Substitutions in a minibinder against a bacterial TIR domain protein

A helical glutamate sat where the greasy and charged parts of this site met, with a loop phenylalanine on one side and a cluster of aspartates on the other. The target was a TIR domain-containing protein from an Alphaproteobacteria bacterium, and the binder was a 65-residue miniprotein. All structures and binding effects here came from computation, not from measurement.

Target sequence: MPRHAFFCFHRERDRWRADQVRKSWIERDTSESGFPDAAEWNEILDGGDEALDAWVDKELEGTTVTVVLVGAETAEQDHVLTEIEKSYDRGNGLVVIHINGMLDQGGARDKKGVNPLADFQVDHDRVKVPLSKLYPAYDWVTDMGRMNINGWIEDAARRANKA

Starting binder: RRLRLTLVPAHGSLPSQIRFLRRQLRRLRAEPDSEDGDERRDRYRQIRLVAARLAALRAELAAQQ

At the start, the binder's N-terminal loop paired its backbone with target Asp119 and Gln121, while binder Leu5 and Phe20 leaned on target Glu85 and Phe120. Arginines on the binder's first helix faced the acidic residues. Each step was made on the best design so far, the parent.

The first step, Thr6→Ser/Arg27→Leu, weakened predicted affinity. Thr6 had shared a backbone hydrogen bond with target Gln121, and Arg27 had formed salt bridges with target Glu85 and Asp89. The variant could not be placed reliably, and neither substitution could be blamed alone.

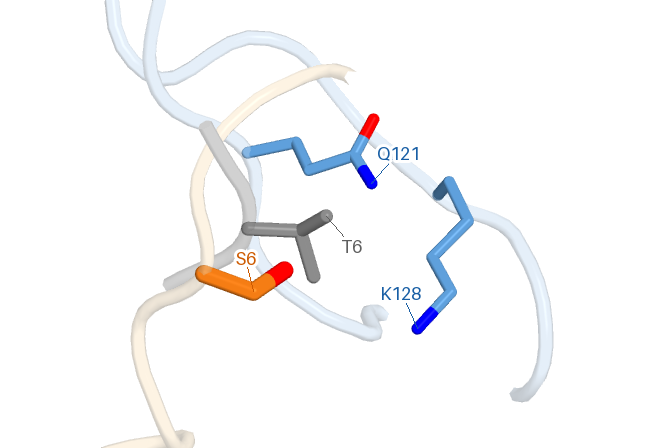
Thr6→Ser near target Gln121 and Lys128, with the old side chain gray, the new one orange and target residues blue. Here and below, any dashes link polar atoms that lie close in one sampled model; the discussion ignores those that don't recur across predictions.

In the model, Pro15→Arg appeared to leave binding no better or worse. The proline had only grazed target Asp78, whereas the arginine packed against it and formed a salt bridge. Binder Arg19 lost its own bridge to that aspartate, so one arginine probably just replaced another. The parent stayed.

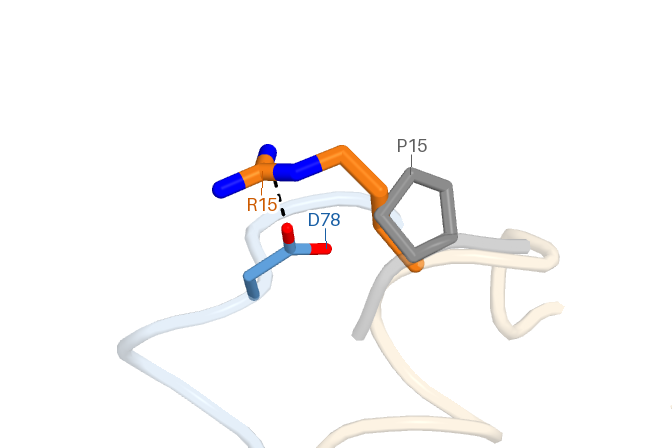
Pro15→Arg beside target Asp78.

The predicted outcome of Arg23→Thr was a loss of binding. Arg23 had bridged target Asp53 and Glu85, despite the nearby positive charge of target Lys86. A short, neutral threonine presumably could not replace those bridges, though there was no trustworthy pose to check.

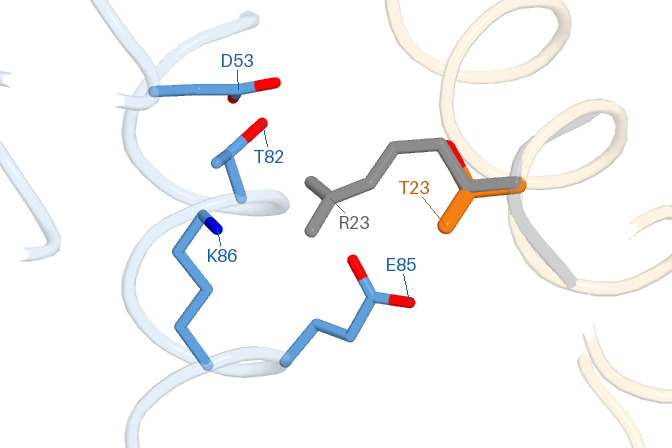
Arg23→Thr, with the variant laid onto the parent's pose, near target Asp53, Thr82, Glu85 and Lys86.

Gln24→Arg greatly improved predicted affinity and was carried forward. The glutamine had made no lasting contact, but the arginine lay against target Glu85 and paired with its charge, suggesting that both reach and charge helped. Nearby, binder Phe20 gained packing on target Thr82, while binder Arg23 gave up its bridge to target Asp53 and settled against target Asp49.

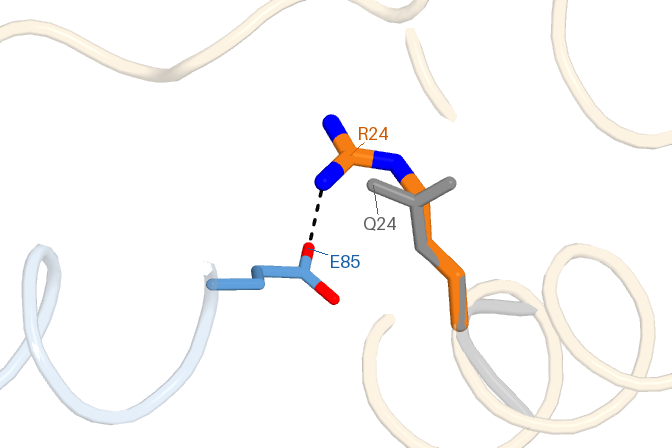
Gln24→Arg beside target Glu85, with the old binder laid onto the new pose.

As modelled, Leu3→Val/Arg27→Lys left the design far worse at binding. Position 3 kept its backbone hydrogen bond to target Tyr88, but its packing moved from target His124 to Val122. Lys27 retained the arginine's bridge to target Asp53 but not to Glu85, and binder Ser16 lost its hydrogen bonds to the target backbone. Either substitution could have been responsible.

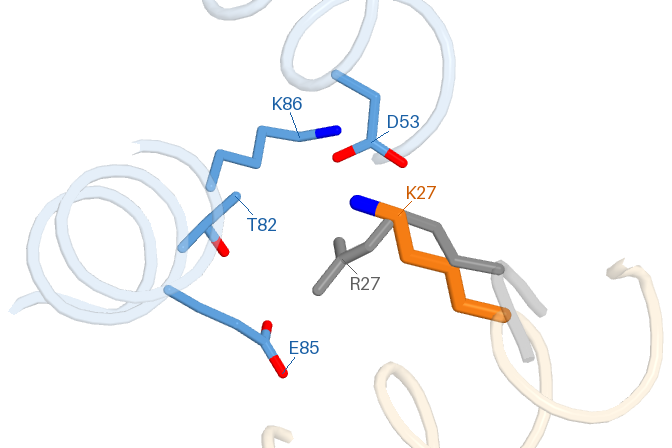
Arg27→Lys among target Asp53, Thr82, Glu85 and Lys86.

Leu7→Val brought a computed gain in binding and gave the next parent. The leucine had merely brushed target Asp119, whereas the valine packed against target Phe120, and binder Ala10 gained a backbone hydrogen bond to target Asp119. A β-branched residue favors an extended backbone, which may have suited this stretch.

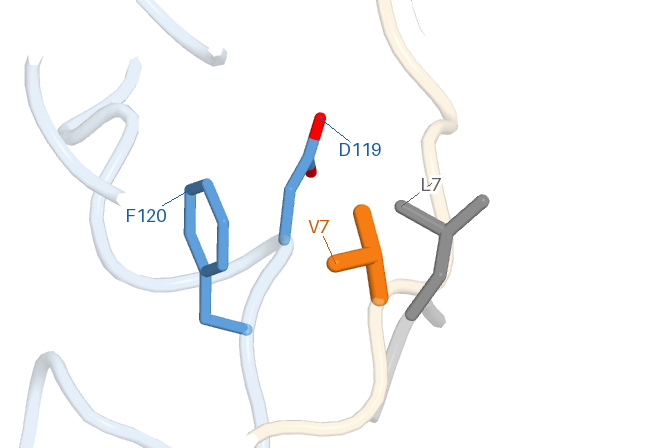
Leu7→Val beside target Asp119 and Phe120.

Ser16→Gln left predicted affinity about where it was and was not kept. The serine had hydrogen-bonded to the backbone of target Glu76 and Asp78, and the glutamine held only the Glu76 bond. The other was apparently dispensable here.

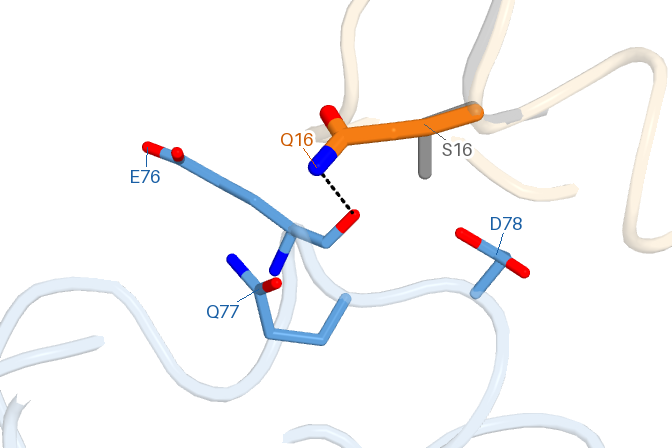
Ser16→Gln beside target Glu76, Gln77 and Asp78.

In the model, Arg26→Glu made the design much worse at binding. The arginine had rested against target Glu50, and the glutamate found no stable partner. A carboxylate close to target Asp49 and Glu50 was probably repelled.

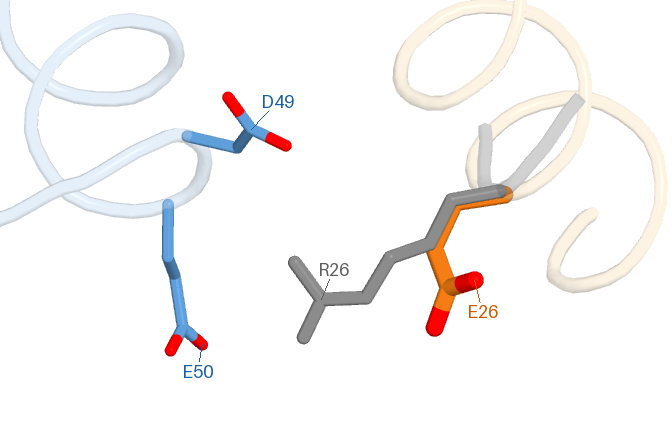
Arg26→Glu near target Asp49 and Glu50.

The predicted result of Phe20→Met was a large loss of binding. Methionine kept the ring's contacts with target Leu81 and Thr82 and added Glu85 and Phe120, though binder Arg23 lost a hydrogen bond to the backbone of target Asp78. The contacts hardly explained so large a loss; perhaps a rigid ring seated the helix better than a flexible chain.

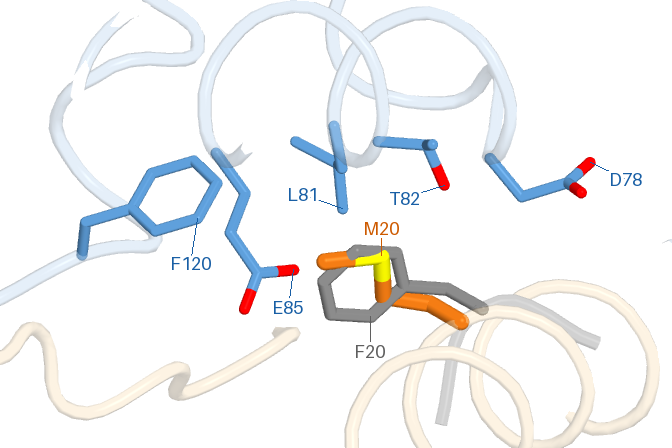
Phe20→Met among target Asp78, Leu81, Thr82, Glu85 and Phe120.

Arg27→Leu/Gln46→Leu sharply weakened predicted affinity. Arg27 had bridged target Asp53 and Glu85, while Gln46, on the binder's second helix, had had no consistent partner. No dependable pose emerged, and the two effects could not be separated.

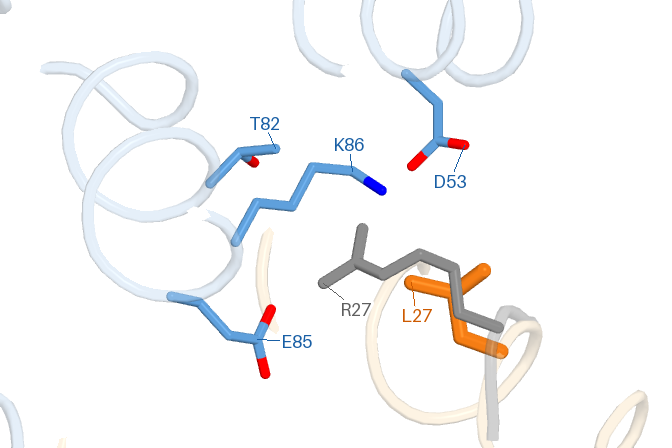
Arg27→Leu near target Asp53, Thr82, Glu85 and Lys86.

As modelled, Arg27→Asn left binding essentially unchanged, and the parent stood. The arginine's salt bridges gave way to a hydrogen bond with target Asp53, but its charge also no longer sat beside target Lys86, which may have compensated. In this parent, position 27 did not appear to need a positive charge.

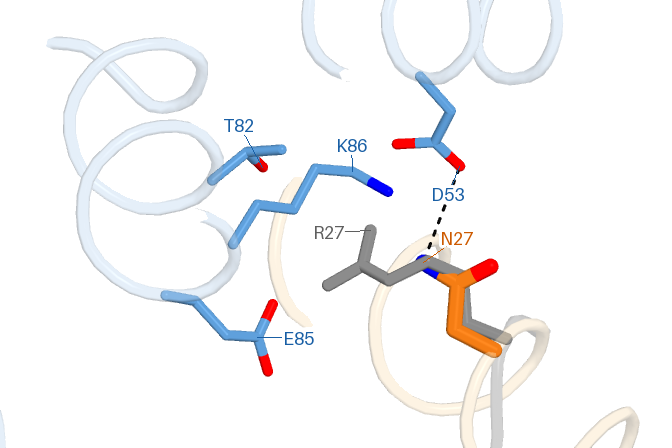
Arg27→Asn among target Asp53, Thr82, Glu85 and Lys86.

The outcome of Leu3→Pro was a predicted gain in binding, and the proline was kept. Both residues made a backbone hydrogen bond to target Tyr88 and touched target Val122. The difference lay next door, where binder Arg2 gained hydrogen bonds to the backbone of target Gly91 and Asn92, possibly because proline steadied the N terminus.

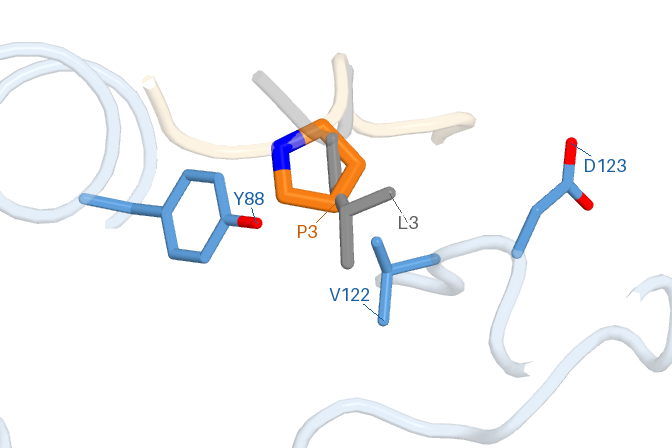
Leu3→Pro beside target Tyr88, Val122 and Asp123.

Arg22→Tyr lowered computed affinity. A salt bridge to target Asp49 became simple packing, and a new contact between binder His11 and target Glu76 did not make up the difference. The aspartate was probably better served by a countercharge than by a ring.

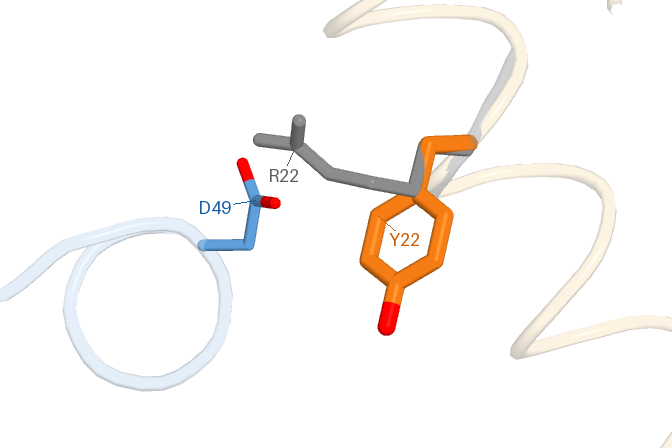
Arg22→Tyr beside target Asp49.

In the model, Gly12→Asn left the design worse at binding. The glycine had scarcely met the target, while the asparagine packed on target Glu76 and hydrogen-bonded to the backbone of target Ala75 and Asp78. However, binder Ala10 and Ser16 lost their bonds to target Asp119 and Glu76, respectively. Fitting a side chain here may have displaced the loop.

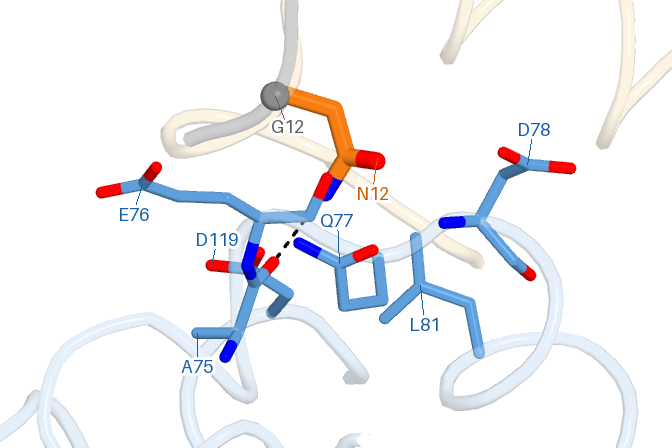
Gly12→Asn among target Ala75, Glu76, Gln77, Asp78, Leu81 and Asp119.

Val8→Tyr/Val50→Thr produced a predicted gain in binding, and both substitutions entered the parent. Tyr8 preserved the valine's backbone pairing with target Asp119 and added packing on target Gln121. Binder position 50, on the second helix, made no sustained contact before or after. The tyrosine offered the visible explanation, but neither change was tried alone.

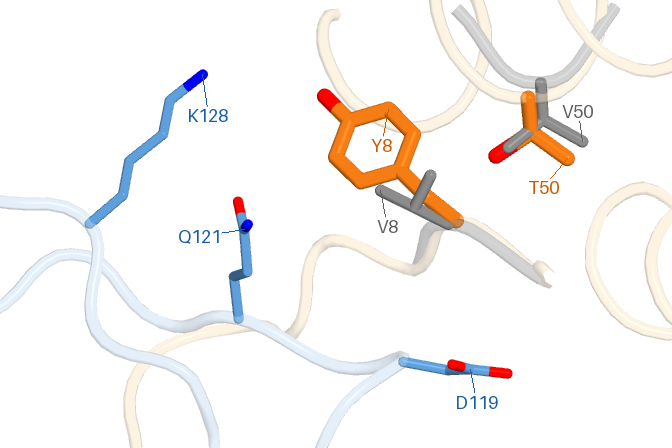
Val8→Tyr/Val50→Thr with target Asp119, Gln121 and Lys128.

Arg24→Gln weakened predicted affinity. Packing and a salt bridge on target Glu85 were reduced to a hydrogen bond, and binder Phe20 lost contact with target Asp78 and Phe120. This reversal supported the idea that the charged pair helped hold the helix against the target.

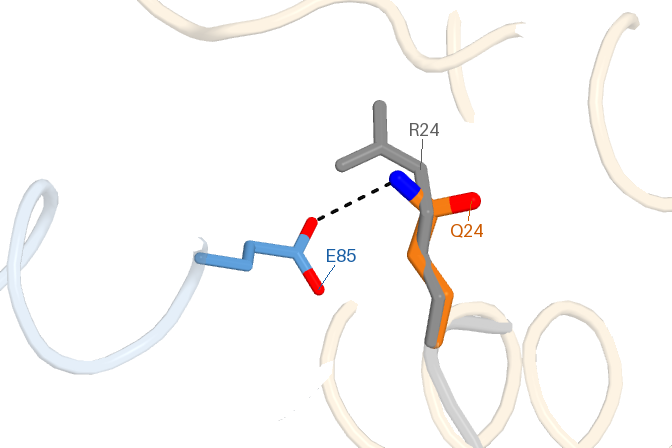
Arg24→Gln beside target Glu85.

As modelled, His11→Tyr made binding neither better nor worse, so the histidine stayed. Both rings lay against target Ala75, Glu76 and Val114. Tyrosine exchanged the hydrogen bond to target Asp119 for packing, and binder Tyr8 lost its contact with target Gln121. Either ring seemed acceptable here.

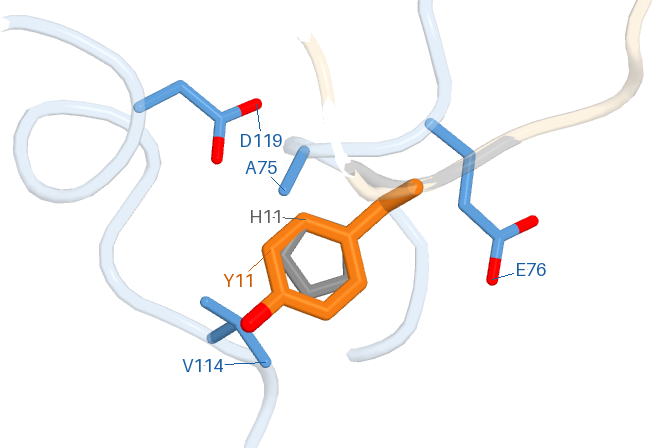
His11→Tyr among target Ala75, Glu76, Val114 and Asp119.

The best design of the series carried Leu3→Pro/Leu7→Val/Val8→Tyr/Gln24→Arg/Val50→Thr. It was predicted to bind far better than the start, and its interface was modelled with confidence.

Final binder: RRPRLTVYPAHGSLPSQIRFLRRRLRRLRAEPDSEDGDERRDRYRQIRLTAARLAALRAELAAQQ

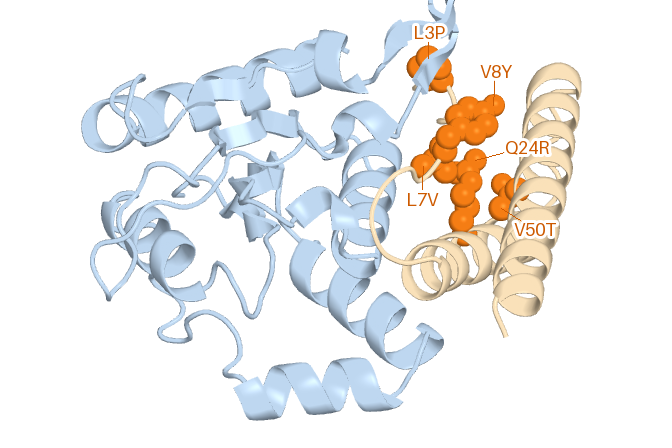
The whole final complex, with the target pale blue, the binder pale orange and the side chains that differ from the start as orange spheres.

The predictions favored a binder that held this target with an extended loop and a basic helix. In the loop, binder positions 6 and 8 paired their backbones with target Gln121 and Asp119, and hydrophobic Leu5 and Val7 covered target Phe120. Proline was preferred to leucine at position 3, and glycine to asparagine at 12, while histidine or tyrosine served at 11. Tyr8 was favored together with Thr50.

On the binder's helix, the models preferred an aromatic ring at position 20, against target Leu81 and Thr82, and arginines at 22, 23, 24 and 26, facing target Asp49, Asp78 and Glu85. Position 16 tolerated glutamine and position 27 asparagine; leucine and lysine at 27 fared poorly but were only tried alongside other substitutions. The predictions argued against putting an acid opposite the acidic patch, removing the charge at 22, 23 or 24, trading the central ring for methionine, or adding a contact at the expense of its neighbors' hydrogen bonds.